# Changing a nanobody against a DUF2188 protein, residue by residue

The target is a DUF2188 domain-containing protein from Methylobacterium, possibly a single domain of it: MAASPPPAPYRLQCVVHRESASGIIIHDEQILAPSENAAVADAKARFAQLLAGRSGSAALRDRAGRVVWSRRQNTPSGSATPEPEG

The starting binder is a nanobody (VHH) of 125 residues: EVQLVESGGGLVQPGGSLRLSCAASGFTFDFYITAWFRQAPGKEREGVSGINSDGGITYYADSVKGRFTISSDNAKNTVYLQMNSLRPEDTAVYYCARTTSGIAYFFNPGDYDYWGKGTLVTVSS

A model of the two together, with the target as the first chain:
């Protein structure tokens, strides 16, 4: 088994729309992951939990600022159409 | 020590434009959210617009969408609010606020740790 590469920083930026007067949650955090694929998996899981059936959007960026994954969820719970993964 | 200083307020006629600046100093944080709030006389403070530290997320209150634009110049540690098509109901003291948490309910003042002293915008004929 090869040694894991050291983790690299990725930046997850999410916007989740709420129905309340405060309206919007901004989530802007670092993900440390040993690879881009691992960072994307982590980002997907975190976005799904934050979204909780609401609408929102997310982007994951690498150290250079390049978007390596993004998703938009514009429809109500139960009728969501997944975006193509980048 | 963190400090936020607003500038750019003034008196302007309806339909006019102003650009507010929020100059930040003393920050060492990579992840933060900066927001503009405003408070008119006799009214509660309300959120106007916000931007995260790399500019990847912006948001606007419905009442200003299409008229106001938030932007940042991180080399100058400054956030801008370009206000166009101003109306008398935009009259308020405008406050710049910042949180260093990566999570904020965008228009909840209680989530913001640092506040400027405000700049007055008056829209009157």
């Amino acid at each position: 088994m090869a040694a894991s590469p050291p983790p690299a920083p990725y930046r997850l930026q999410c916007v989740v729309h709420r129905e309340s007067a405060s309206g919007i949650i901004i989530h802007d955090e670092q993900i440390l992951a040993p690879s881009e694929n691992a960072a994307v998996a982590d980002a997907k899981a975190r976005f799904a939990q934050l979204l909780a059936g609401r609408s929102g959007s997310a982007a994951l960026r690498d150290r250079a600022g390049r978007v390596v994954w993004s998703r938009r969820q514009n429809t109500p719970s139960g009728s969501a159409t997944p975006e193509p993964e980048g | 020590e963190v400090q936020l200083v607003e500038s750019g307020g003034g008196l302007v006629q309806p339909g006019g434009s102003l650009r507010l600046s929020c100059a930040a100093s003393g920050f060492t944080f990579d992840f933060y959210i900066t927001a503009w709030f405003r408070q008119a006389p006799g009214k509660e403070r309300e959120g106007v617009s916000g931007i995260n530290s790399d500019g990847g997320i912006t948001y606007y209150a419905d009442s200003v969408k299409g008229r106001f634009t938030i932007s940042s110049d991180n080399a100058k540690n400054t956030v801008y609010l370009q206000m166009n098509s101003l109306r008398p109901e935009d009259t308020a003291v405008y406050y710049c606020a910042r949180t260093t948490s990566g999570i904020a309910y965008f228009f909840n003042p209680g989530d913001y740790d640092y506040w400027g002293k405000g700049t007055l915008v008056t829209v009157s004929s």

The site lies mainly on the target's strands, which contribute R11, Q13 to V15, R18, I24 to Q30 and R61, while a loop adds S22 and G23. Numbering runs sequentially along each chain and follows no antibody scheme. Every structure and outcome here is computed, and none is measured.

Each candidate carries a change in one of the binder's three recognition loops, CDR1 to CDR3. It is compared with the reference, the best design up to that point. The first reference is the starting binder, which cannot be placed on the target with confidence.

## I57->S

Binder I57, in CDR2, gives up a branched hydrocarbon side chain for small, polar serine. Without a reliable pose, its contacts are unknown. The predicted verdict on I57->S is that binding worsens. The candidate's pose is also uncertain, so contacts cannot explain the loss.

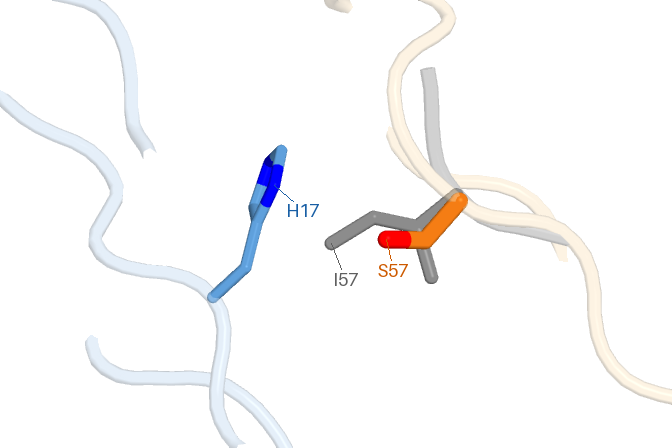
I57->S near target H17, with the old binder laid onto the new pose, the old side chain in gray, the new one in orange and the target in blue. Here and below, any dashes link polar atoms that lie close in one sampled model; the text counts only contacts that most of the models share.

## D54->T

Threonine removes the negative charge of binder D54, a CDR2 residue whose partners cannot yet be assigned. The prediction makes D54->T a loser for binding the target. No trustworthy pose emerges to show why, and the starting binder remains the reference.

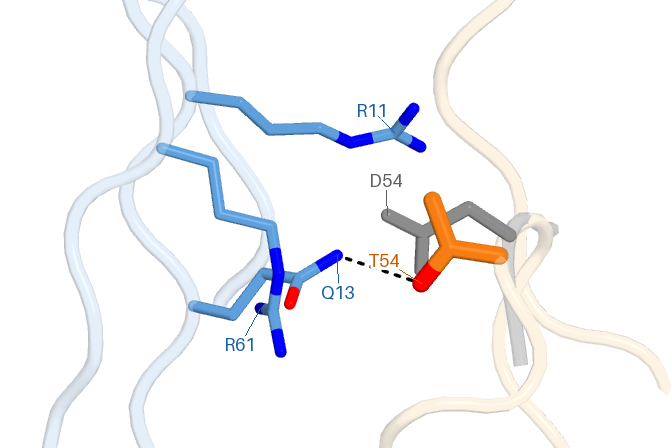
D54->T with target R11, Q13 and R61.

## F107->L

In CDR3, binder F107 trades its aromatic ring for the smaller leucine, again with no known contacts beforehand. F107->L is expected to leave the complex about as stable as before. The binder's placement stays unresolved, and the change is not kept.

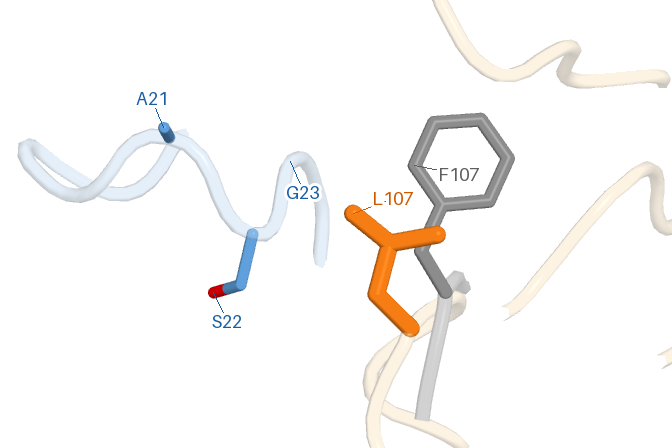
F107->L with target A21, S22 and G23.

## S101->T

Binder S101, in CDR3, likewise has no assignable contacts. Threonine preserves its hydroxyl and adds a methyl group. Given S101->T, predicted binding rises sharply, and this candidate becomes the reference.

The binder now has a pose from which contacts can be read, yet T101 itself makes no consistent contact with the target. Its effect may be indirect. Branching at the beta carbon, the side-chain atom nearest the backbone, restricts a residue's conformations and could help CDR3 hold a useful shape.

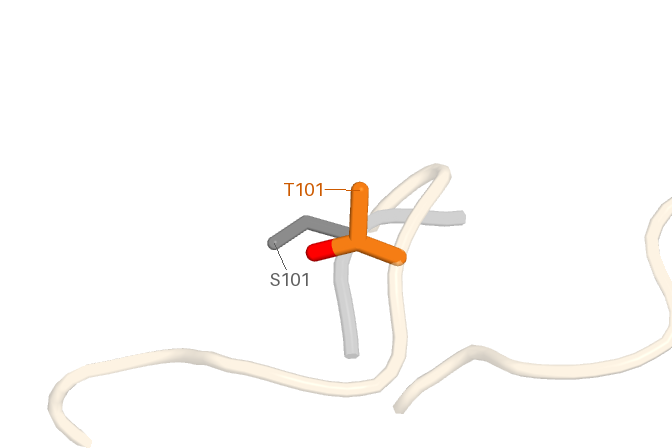
S101->T, with no target residue near enough to be drawn.

## I57->F

In the new reference, binder I57 rests against target Q13, V15 and I26. Phenylalanine keeps the position hydrophobic and introduces a broad, rigid ring. The computed binding call for I57->F is a large loss. The candidate can no longer be placed reliably, which suggests that the ring does not fit where isoleucine sits. I57 stays.

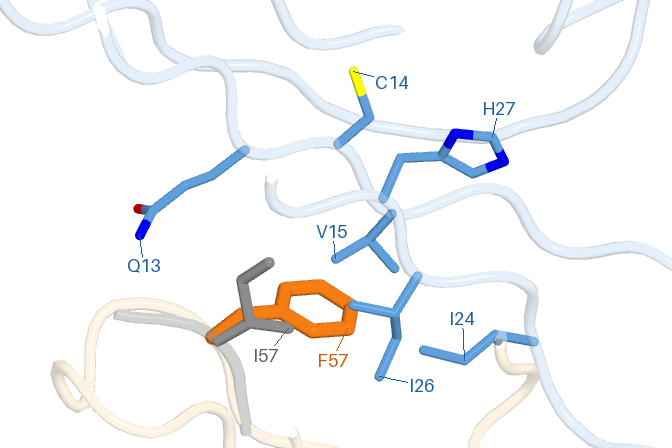
I57->F laid onto the earlier design's pose, among target residues including Q13, V15 and I26.

## Y59->L

Binder Y59, also in CDR2, lies against target I24. Leucine replaces its ring and hydroxyl with a shorter aliphatic side chain. The modelled verdict on Y59->L is improved binding.

L59 keeps the contact with target I24 and also reaches I26. A compact, nonpolar side chain probably settles against these isoleucines more closely than a flat ring does. The change joins T101 in the reference.

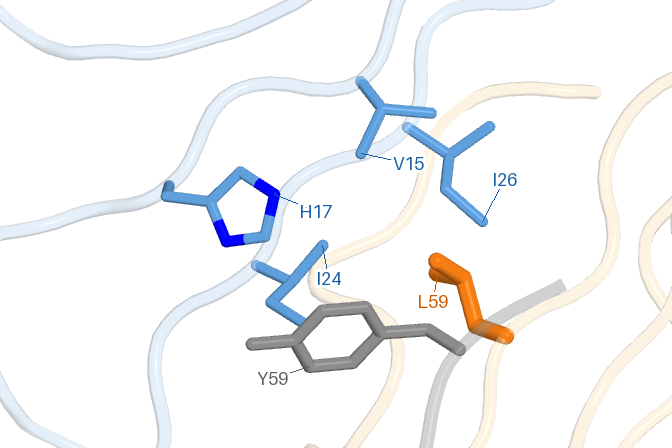
Y59->L with target V15, H17, I24 and I26.

## I57->L

Binder I57, touching target Q13, V15 and I26, is exchanged for its isomer leucine, which branches one carbon farther out. I57->L counts as a loser for predicted binding and is set aside.

L57 still meets target Q13 and V15 but loses I26. Since size and hydrophobicity hardly differ, side-chain shape is the likely cause.

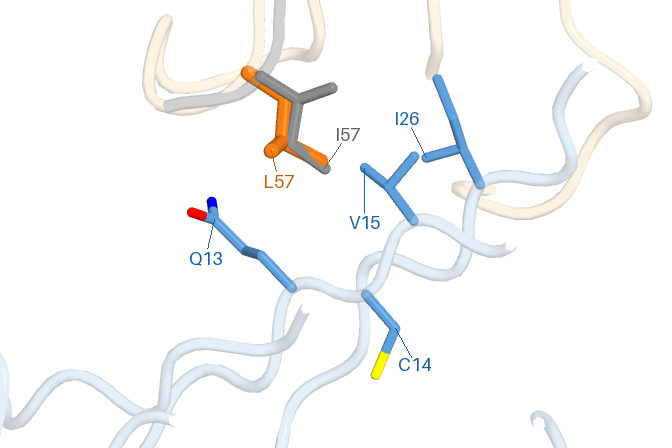
I57->L with target Q13, C14, V15 and I26.

## I103->L

The same exchange is made in CDR3, where binder I103 leans on target H27. I103->L is expected to weaken the complex greatly. No dependable pose remains, so the contacts of L103 are unknown. Isoleucine's beta branch may matter for the fit against H27 or for keeping the loop extended, and the reference retains it.

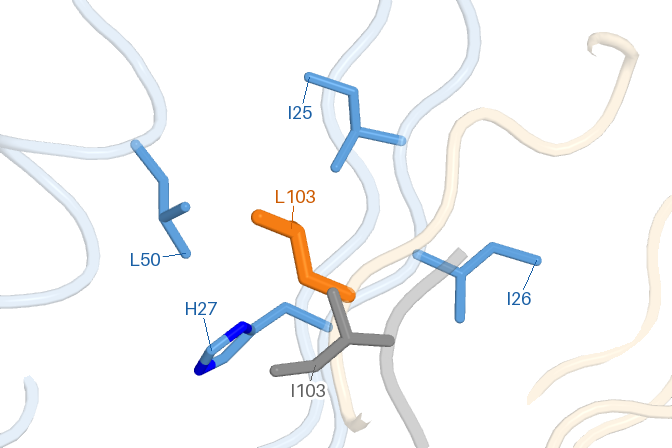
I103->L with target I25, I26, H27 and L50.

## G102->Y

Binder G102, in CDR3, forms a backbone-to-backbone hydrogen bond with target D28. Tyrosine puts a large aromatic group where there is only a hydrogen. With G102->Y, modelled binding drops steeply, and the candidate is discarded.

Y102 preserves the hydrogen bond and even adds a contact with target E29, so its contacts do not account for the drop. Glycine may permit a close approach or a backbone conformation that becomes strained when a side chain is present.

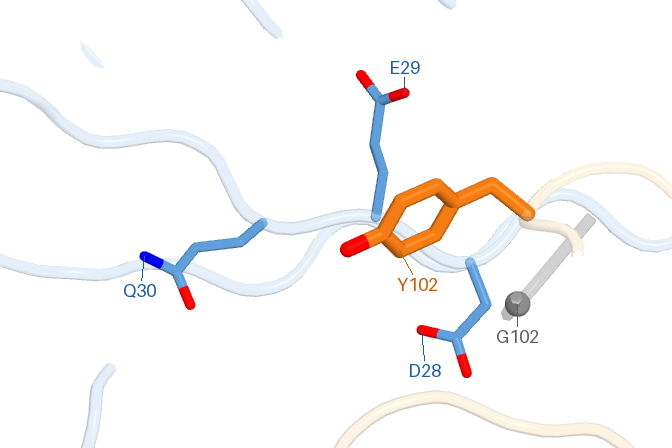
G102->Y with target D28, E29 and Q30.

## G102->P

Proline now replaces binder G102, the backbone partner of target D28, closing a ring onto the main-chain nitrogen. The predicted binding call for G102->P is a heavy loss.

The candidate has no reliable placement on the target. Proline adds bulk, restricts backbone angles and lacks an amide hydrogen, any of which could disturb the pairing that glycine allows. G102 is retained.

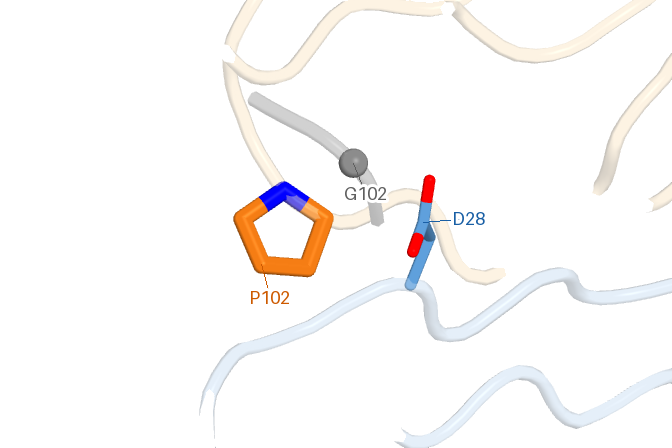
G102->P laid onto the earlier design's pose, beside target D28.

## F31->V

Binder F31, in CDR1, spreads across target R11, D28, E29 and Q30. Valine is also nonpolar but much shorter. The computed verdict on F31->V is that binding worsens greatly.

V31 reaches only target D28. Even charged and polar side chains have hydrocarbon segments on which a ring can lie, and valine probably covers too little of that surface. The reference keeps F31.

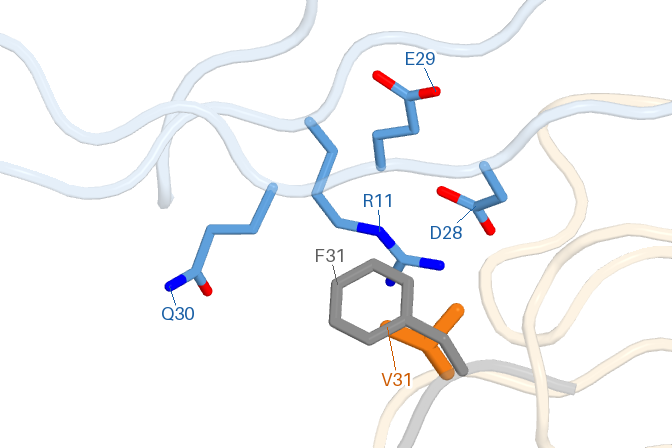
F31->V with target R11, D28, E29 and Q30.

## I57->M

Methionine places a longer, unbranched side chain where binder I57 meets target Q13, V15 and I26. By prediction, I57->M is a loser for binding, and it is not adopted.

M57 keeps all those partners and adds target C14, so a wider reach need not mean a better fit. Holding a flexible side chain still may cost more than it returns. Together with serine, phenylalanine and leucine, this points to a preference for isoleucine's compact, beta-branched shape.

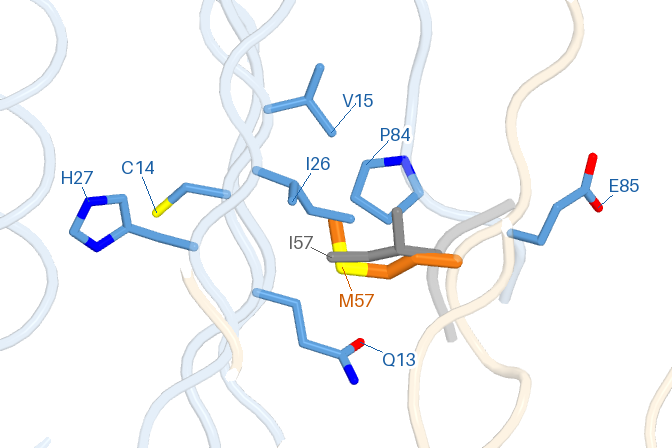
I57->M among target residues including Q13, C14, V15 and I26.

## L59->S

Binder L59, in contact with target I24 and I26, becomes serine. L59->S is expected to weaken the complex substantially, so leucine stays.

S59 only grazes target I24 and no longer meets I26. The earlier gain over tyrosine is thus unlikely to be simply a matter of removing bulk. The position seems to need enough aliphatic surface to cover the hydrophobic patch.

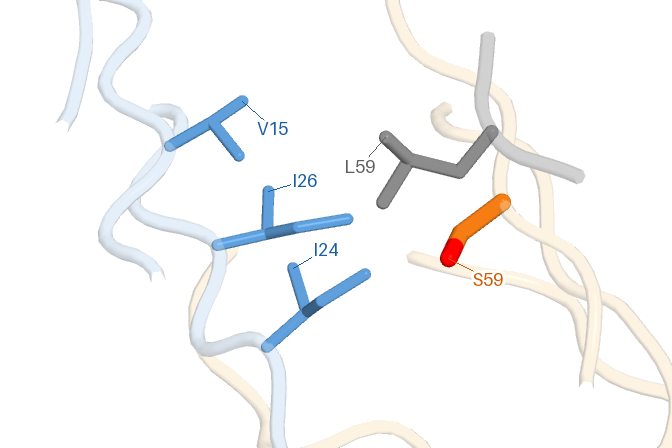
L59->S with target V15, I24 and I26.

## F106->V

Binder F106, in CDR3, makes a backbone hydrogen bond with target I24 and presses against both I24 and I26. Valine substitutes a small, beta-branched side chain. Given F106->V, predicted binding rises, and the change is carried forward with T101 and L59.

V106 holds the hydrogen bond and the contact with target I26, though it gives up the packing against I24. Contacts alone do not explain the gain. Valine favors extended backbones and may help this part of CDR3 lie along the target strand.

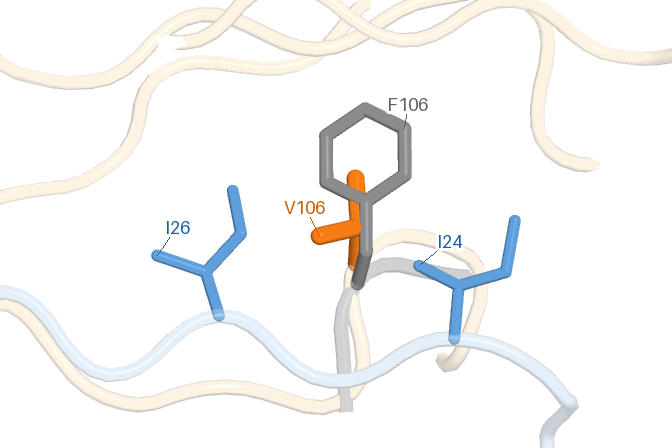
F106->V with target I24 and I26.

## Y105->H

The neighboring binder residue, Y105, sits against target I25. Histidine offers a smaller, more polar ring. The modelled binding call for Y105->H is essentially no change.

H105 maintains the contact with I25 and gains a hydrogen bond to target R18. That bond may do little more than replace bonds to water, or offset the smaller ring. The reference keeps Y105.

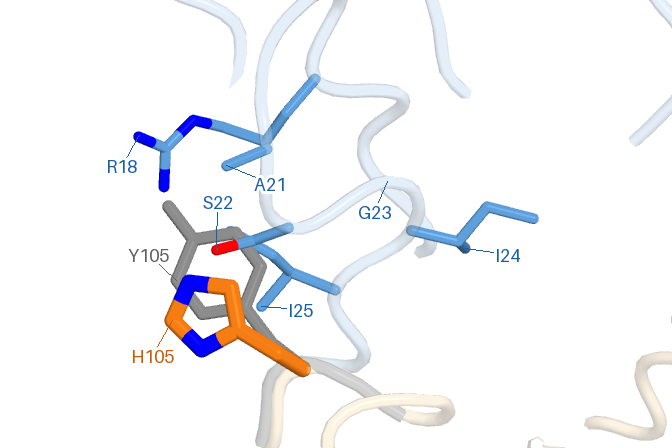
Y105->H among target residues including R18, I24 and I25.

## G102->R

Arginine brings a long, positively charged side chain to binder G102, whose backbone pairs with the acidic target residue D28. The predicted verdict on G102->R is far worse binding, and glycine remains.

R102 keeps the backbone bond and lies against D28. Elsewhere, binder N52 loses its packing against D28, and binder D54 is no longer close to that like charge. Easing a repulsion ought to help, but the shifts suggest that arginine disturbs the fit of neighboring CDR2. As with tyrosine and proline, the position appears to tolerate added bulk poorly.

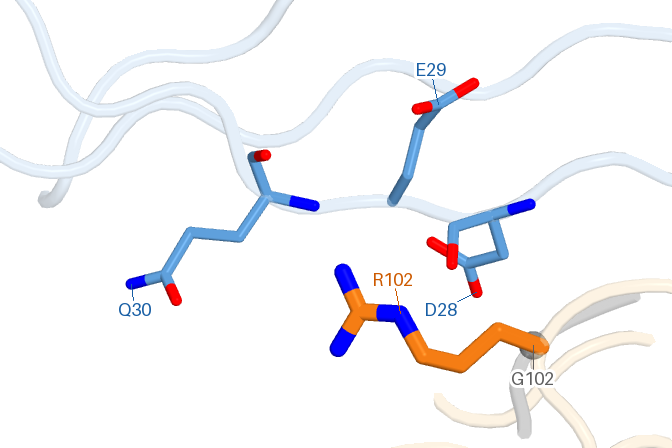
G102->R with target D28, E29 and Q30.

## Y59->L/S101->T/F106->V

The best design overall combines the three retained changes: EVQLVESGGGLVQPGGSLRLSCAASGFTFDFYITAWFRQAPGKEREGVSGINSDGGITLYADSVKGRFTISSDNAKNTVYLQMNSLRPEDTAVYYCARTTTGIAYVFNPGDYDYWGKGTLVTVSS

Its predicted binding is far better than that of the starting binder, although confidence in the modelled interface is only moderate.

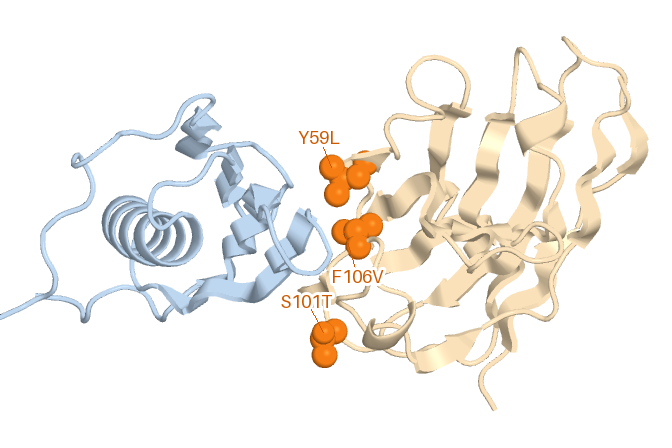
The whole final complex, with the target in pale blue, the binder in pale orange and the side chains that differ from the start as orange spheres.

## What the target wants from a binder

The predictions favor a CDR3 that runs alongside the target strand, with binder G102, A104 and V106 hydrogen-bonded backbone to backbone with target D28, I26 and I24, respectively. Beta-branched residues are preferred at binder positions 101, 103 and 106, perhaps because they support this extended shape. Binder I103 covers target H27, while either tyrosine or histidine at 105 serves against target I25.

Beside this pairing, the models favor compact aliphatic side chains over target V15, I24 and I26, supplied by binder I33, I57 and L59. The polar end of the site takes the broad ring of binder F31, with hydrogen bonds from binder N52 to target D28 and from binder S53 to target R11. Binder D54 forms a salt bridge with target R11 and a hydrogen bond to Q13, despite lying near the like charge of D28.

The predictions argue against bulky residues or proline at binder position 102, against shrinking F31 or L59, and against replacing I57 or I103, even with leucine. On this surface they favor a well-fitting shape over extra contacts.